Target, the molecular chaperone Tir from the Terrabacteria group (possibly a single domain): MEHLKFDLGQQPAGATVEVTLGLAANVKLMCHTDYRRYEAGRDYHCYGGYYDRSPALLTIPSLDNWYIAVDLGGHAGEVRASVRVIPPVSRTA

Starting minibinder: MIETLEIEREGYRFEVIADSRRREVMVRTYRDGEFRFQTMINVAGSPSARRFLRRVVEEAVDFALRAIRPRAAAGVPPRWLTAAQ

In silico complex, binder last:
Amino acid sequence: MEHLKFDLGQQPAGATVEVTLGLAANVKLMCHTDYRRYEAGRDYHCYGGYYDRSPALLTIPSLDNWYIAVDLGGHAGEVRASVRVIPPVSRTA
Amino acid sequence: MIETLEIEREGYRFEVIADSRRREVMVRTYRDGEFRFQTMINVAGSPSARRFLRRVVEEAVDFALRAIRPRAAAGVPPRWLTAAQ
């Protein structure tokens, strides 16, 4: 499936991923294991899915290598997306 | 085919959107009228439409509940969040 891929690298639990969309799209946050399943056309779970509002806010659930995939579900078109990772709010300690 | 359901559990409202052609079930989770979280599952294969929808919708809601529950004792993340690693 054609998609935009954002390799977020290693991210700590609690980080917020802010995805700004110009158009409605699928935004899928996946750890390495689920991303490989997604690429292989196998069963997978992800955070996100279809968003018709911007921004999409997703939380990194654990320390891992994370990816954002943005796709149109096979629909033709260009999607413009930007991704910003906001560190966990642990500063209150 | 796209079907939409609403389910209420544990003080949360789930808007479930099942697309049997893409084999995707998305769940939008709300609390007190505010959007909280969105999850999705994808199931490979081509199950029968009726059994697929019912079983997969239940799985998708259960997955969403696990993702939002503050079940972890003091700093322990939800199991499904750590099992993907």

All structures and binding outcomes were predicted by computer, not measured.

## Variant 1: R22L/E24L

Predicted affinity for the R22L/E24L variant went down. Leucines replaced two charged residues, in a binder loop and the third strand. Neither this variant nor the starting design docked convincingly, so contacts could not explain the drop.

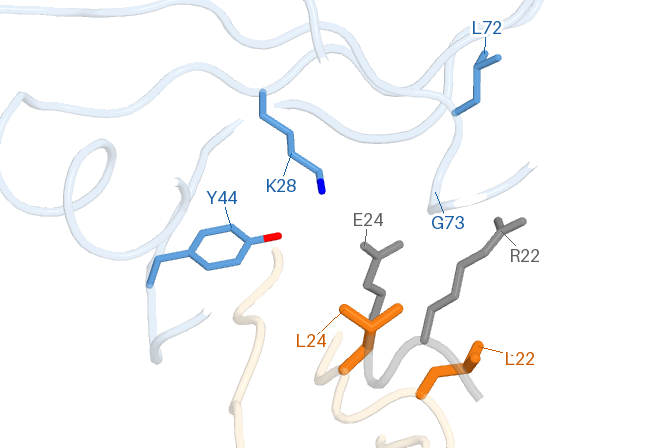
R22L/E24L near target Lys28, Tyr44 and Gly73, with old side chains gray, new ones orange and target residues blue. Each close-up shows one of several predicted models, with close polar atoms joined by dashes; the discussion ignores those that don't recur across predictions.

## Variant 2: F37H/L81F/A84N

The binder bearing F37H/L81F/A84N underperformed the parent sequence in predicted binding. The fourth strand gained a more polar ring, and the C-terminal tail an aromatic and an amide. No reliable binding mode emerged.

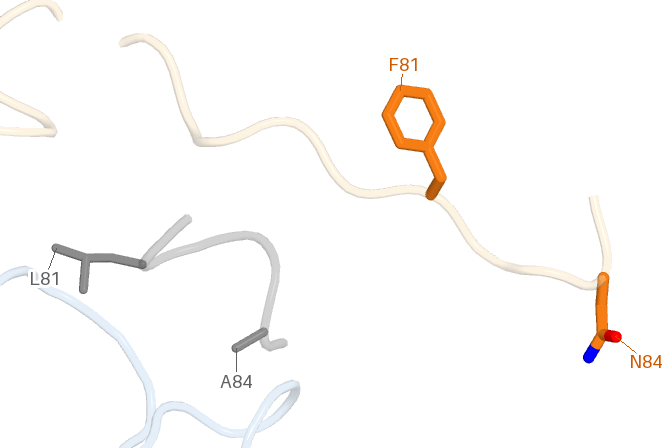
L81F/A84N, with the old binder laid onto the new pose and no target residue close enough to draw.

## Variant 3: R28H/Q38E

Modelled affinity after R28H/Q38E was reduced. These changes in the third and fourth strands made the binder's sheet more negative, but its placement on the target remained uncertain.

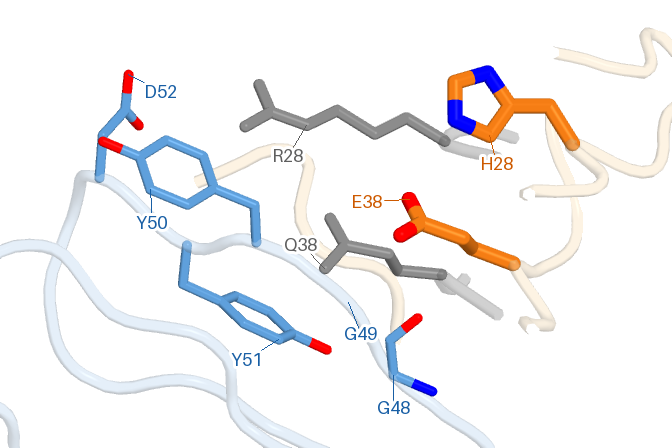
R28H/Q38E with target residues Gly48 through Asp52.

## Variant 4: T39P/M40I

T39P/M40I was predicted to be unfavorable, again without a dependable pose. Both changes lay in the fourth strand, which proline, lacking a backbone NH, may have disrupted.

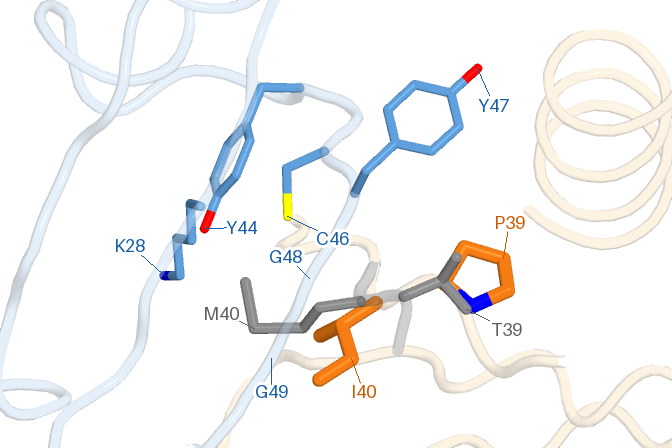
T39P/M40I near target Tyr44, Cys46 and Tyr47.

## Variant 5: M40I/N42G

Predicted affinity for the M40I/N42G variant fell. The fourth strand gained a branched side chain and lost an amide, and docking stayed unresolved. The starting design remained the parent sequence.

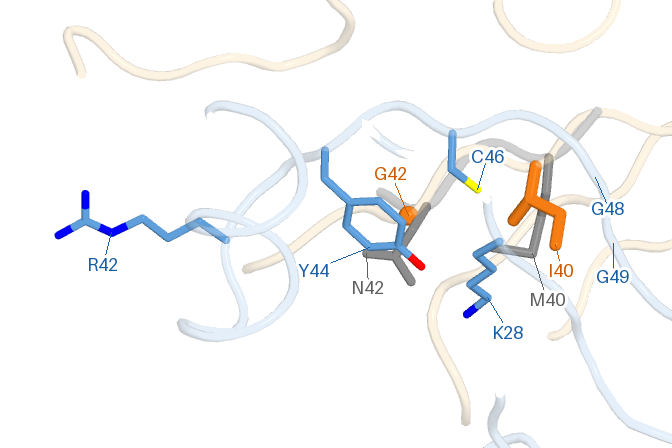
M40I/N42G near target Arg42, Tyr44 and Cys46.

## Variant 6: T39S/N42G/P70E

The binder bearing T39S/N42G/P70E far outperformed the parent sequence in predicted binding and replaced it. A defined pose appeared, with the binder's fourth strand paired along a target strand. Binder Gly42 formed a backbone hydrogen bond with target Tyr44, and binder Ser39 brushed target Cys46, Tyr47 and Gly48. In the binder's helix, Glu70 lightly touched target Tyr47 and Pro61.

Smaller side chains may have let the strands approach, while removing proline may have steadied the helix. No change was isolated, and N42G had not sufficed alongside M40I.

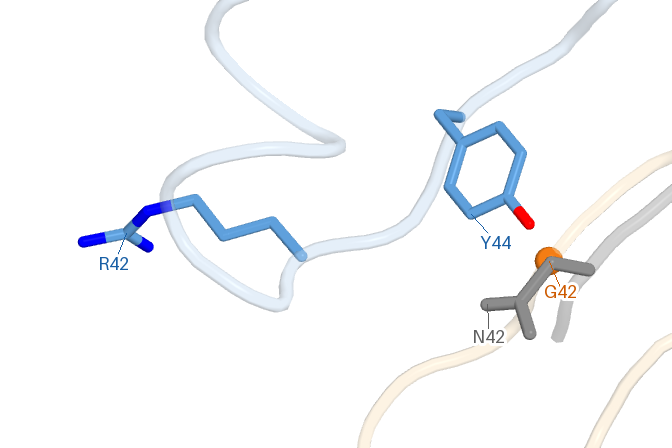
N42G beside target Arg42 and Tyr44.

## Variant 7: R22S/E70D

Computed affinity after R22S/E70D was essentially unchanged, and the parent sequence was retained. Binder Arg22 had packed against target Gly73 and hydrogen-bonded to its backbone; serine only grazed it. The shorter Asp70 kept a faint contact with target Pro61, while binder Arg66 gained a hydrogen bond to target His45. The Arg22 contact appeared dispensable, unless that gain compensated.

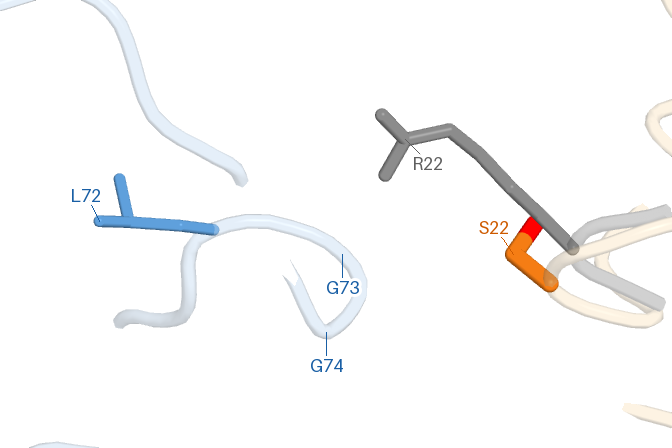
R22S near target Leu72, Gly73 and Gly74.

## Variant 8: M40F/L81Y/T82P

M40F/L81Y/T82P was predicted to be strongly unfavorable, and the defined pose was lost. Binder Met40 had paired its backbone with target Cys46 and packed against that residue and Gly49. A rigid ring may have fitted there less well than flexible methionine. The tail changes could also have contributed, although binder Leu81 had only skimmed the target and Thr82 had no stable contact.

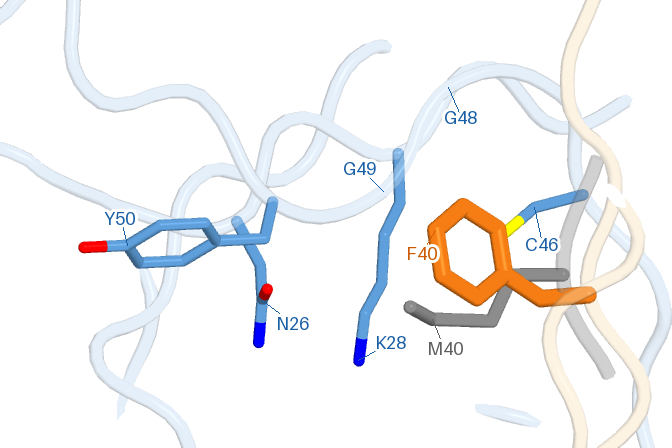
M40F laid onto the earlier design's pose, near target Lys28, Cys46 and Gly49.

## Variant 9: F63Y/L81Y

Predicted affinity for the F63Y/L81Y variant went down. Tyr63 in the binder's helix packed against target His45 and Tyr47, as phenylalanine had. Binder Tyr81 traded light contacts with target Leu58 and Thr59 for packing on Leu57. These contacts did not explain the decline.

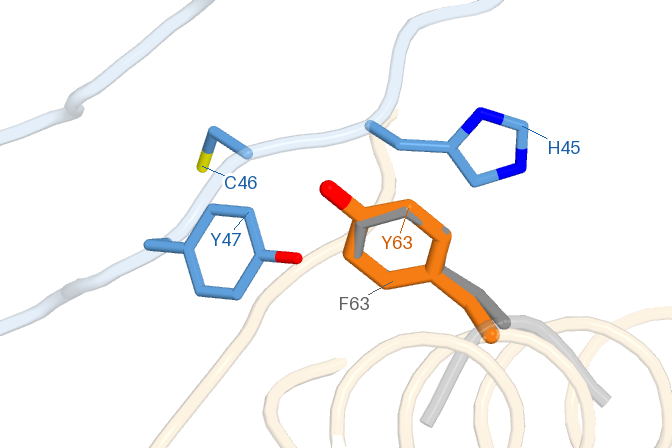
F63Y beside target His45, Cys46 and Tyr47.

## Variant 10: Q38L/A44S

The binder bearing Q38L/A44S underperformed the parent sequence in the predictions. Binder Leu38 kept the backbone pairing with target Gly48 and added packing on Gly49 and Tyr51. Just beyond the strand, binder Ser44 preserved alanine's contacts with target Arg42 and Asp43 and added a hydrogen bond to the latter. The added contacts left the loss unexplained.

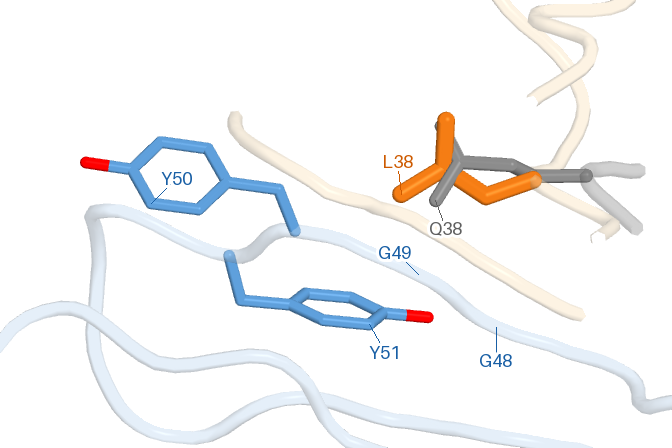
Q38L near target Gly48, Gly49 and Tyr51.

## Variant 11: F63A/E70Q

Modelled affinity after F63A/E70Q was reduced. Binder Ala63 still met target His45 but no longer reached Tyr47. Binder Gln70 exchanged glutamate's faint contacts for a hydrogen bond to target Ser62, which probably could not offset the missing aromatic packing.

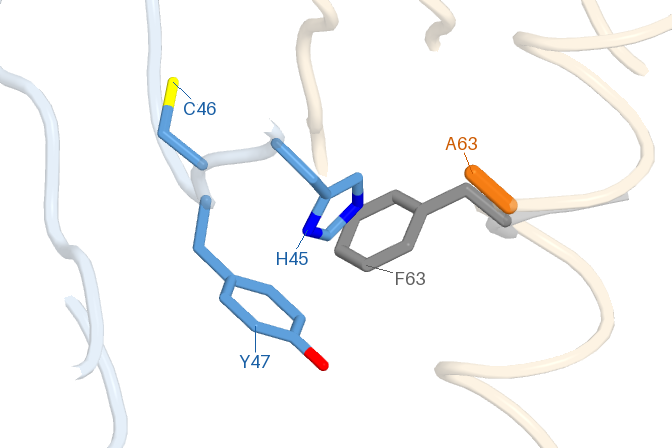
F63A beside target His45 and Tyr47.

## Variant 12: E24H/S39T/F63N

E24H/S39T/F63N was predicted to be highly unfavorable. Binder Glu24, though close to the like-charged target Asp71, had formed a salt bridge with target Lys28 and a hydrogen bond with Tyr44; histidine kept neither. Binder Thr39 packed on target Tyr47, but binder Asn63 lost that ring, and binder Arg22 lost its bond to target Gly73. The missing salt bridge and aromatic contact were both plausible causes.

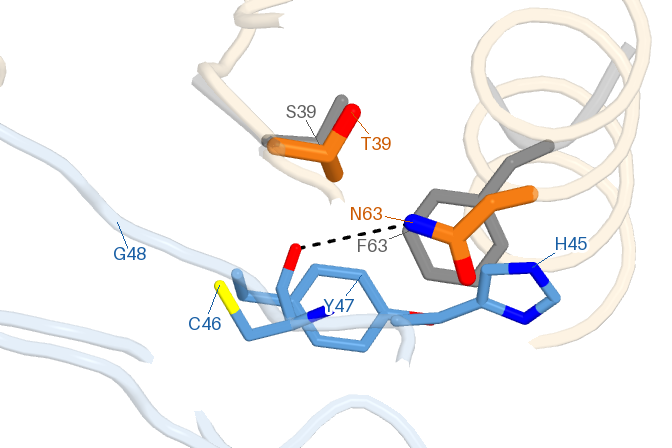
S39T/F63N with target residues His45 through Gly48.

## Variant 13: Q38F/R66G

Predicted affinity for the Q38F/R66G variant dropped sharply, and docking became unreliable. Binder Gln38 had paired with target Gly48, whereas binder Arg66 had only brushed target His45. The bulky ring may have disturbed strand pairing, or glycine may have weakened the helix.

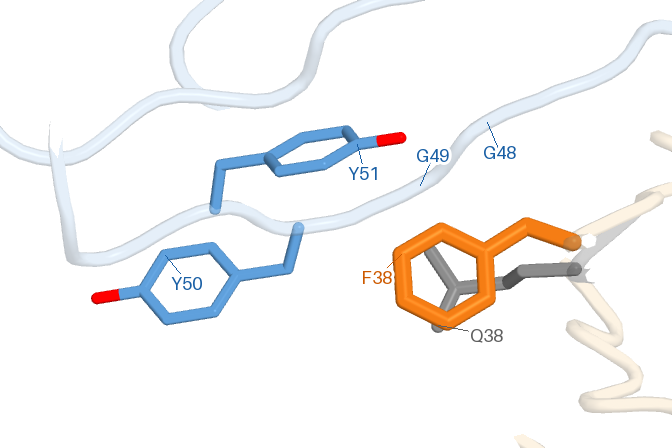
Q38F with target residues Gly48 through Tyr51.

## Variant 14: V43L/R71L

The binder bearing V43L/R71L outperformed the parent sequence in predicted binding and was carried forward. Binder Leu43, like valine, made only marginal contact with target Asp43. In the helix, Arg71 had grazed target Thr59, whereas leucine packed against target Pro61. This nonpolar match was the likelier source of the gain, though it was not tested alone.

Binder Ser39 also settled against target Tyr47. The gain came despite binder Arg22 leaving target Gly73 and binder Glu24 losing its bond to target Tyr44.

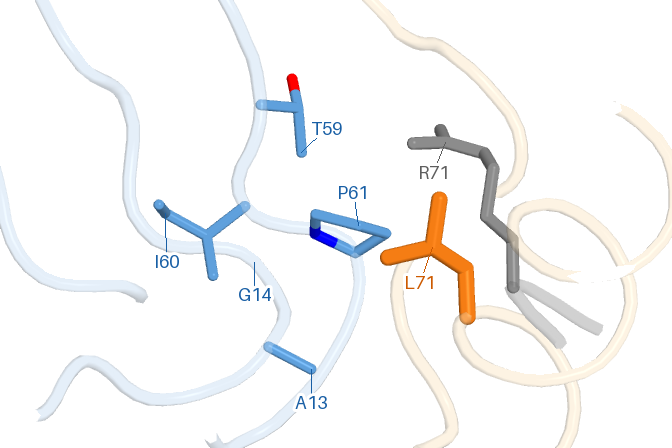
R71L near target Ala13, Thr59 and Pro61.

## Variant 15: L81M/T82Q/A84V

Computed affinity after L81M/T82Q/A84V stayed about the same, and the changes were not kept. Binder positions 81 and 82 lost light contacts around target Leu57, while Val84 began to brush target Tyr50 and Tyr51. The loosely attached tail seemed to contribute little at this stage.

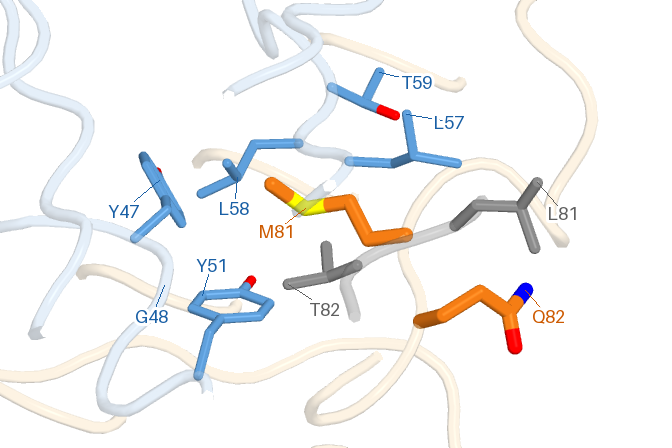
L81M/T82Q near target Tyr51, Leu57 and Leu58.

## Variant 16: Q38D/L81T

Q38D/L81T was predicted to be favorable, and this variant became the parent sequence. Binder Asp38 kept the backbone pairing with target Gly48 but lost glutamine's additional hydrogen bond. Binder Thr81, like leucine, touched the target only lightly. Its neighbor Thr82, however, gained a backbone hydrogen bond to target Tyr51 and packed against Tyr51 and Ala56. The benefit may therefore have been indirect, with either change helping to seat the tail.

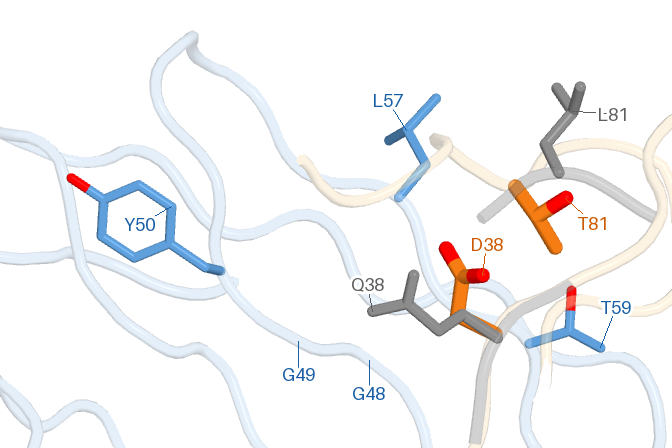
Q38D/L81T near target Gly48, Leu57 and Thr59.

## Variant 17: S39K/M40Q/E70K

Predicted affinity for the S39K/M40Q/E70K variant fell steeply, and no trustworthy pose remained. Binder Ser39 had packed on target Tyr47, binder Met40 on target Lys28, Tyr44 and Cys46, and binder Glu70 on target Ser62. A long charged residue and a polar amide probably suited the closely packed strand poorly, though the charge reversal at 70 may also have mattered.

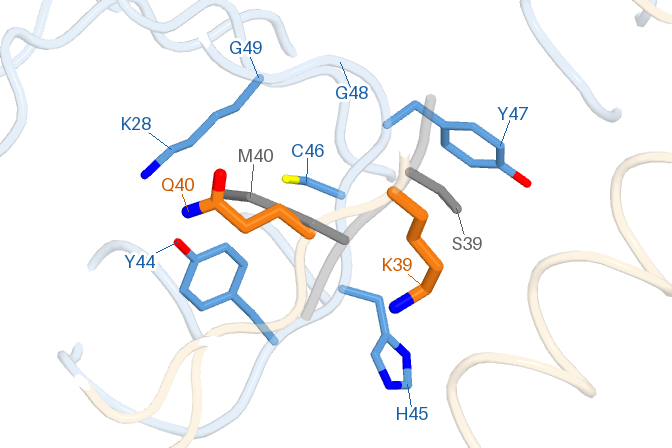
S39K/M40Q near target Lys28, Tyr44, Cys46 and Tyr47.

## Variant 18: S39Y/A84Q

The binder bearing S39Y/A84Q fell far below the parent sequence in predicted binding. Binder Tyr39 spread across target His45, Cys46 and Tyr47, while binder Phe63 lost its packing on the latter two and binder Glu70 left target Ser62. The large ring apparently displaced the helix.

The tail also rearranged. Binder Gln84 exchanged packing on target Gly49 and Tyr51 for backbone pairing with Tyr50 and contact with Asp52, and binder Arg79 and Trp80 gained contacts, without rescuing the variant.

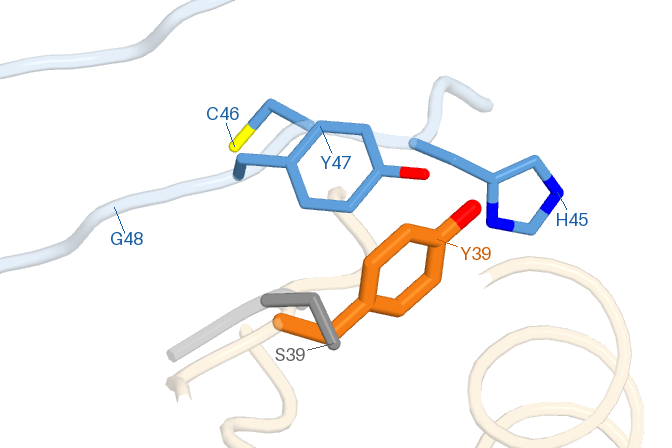
S39Y with target residues His45 through Gly48.

## What the predictions favored

The best design was variant 16, which carried Q38D/T39S/N42G/V43L/P70E/R71L/L81T. It had a confidently modelled interface and far better predicted binding than the start.

Final sequence: MIETLEIEREGYRFEVIADSRRREVMVRTYRDGEFRFDSMIGLAGSPSARRFLRRVVEEAVDFALRAIRELAAAGVPPRWTTAAQ

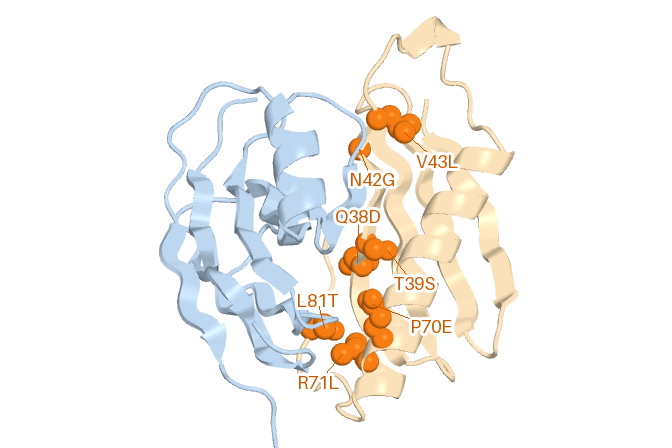
The final complex, with the target pale blue, the binder pale orange and side chains that differ from the start as orange spheres.

The predictions favored a binder strand paired along the target, with binder Asp38, Met40 and Gly42 hydrogen-bonded through their backbones to target Gly48, Cys46 and Tyr44, respectively. The preferred strand had a short polar residue at 38, small ones at 39 and 42, and a flexible nonpolar one at 40.

From the helix, they favored binder Phe63 over target His45, Cys46 and Tyr47, and nonpolar Leu71 against target Ala13, Thr59 and Pro61. Binder position 70 tolerated either acidic residue. The tail added a further anchor, with binder Thr82 bonded to target Tyr51 and Leu57, and binder Gln85 paired with target Tyr50.

They disfavored variants with large hydrophobic residues at binder position 38, bulk at 39, or any tested replacement of Met40 or Phe63. Every change came in combination, so these preferences remained inferences. Extra contacts alone did not ensure better predicted binding, especially when they cost the helix its packing on target Tyr47.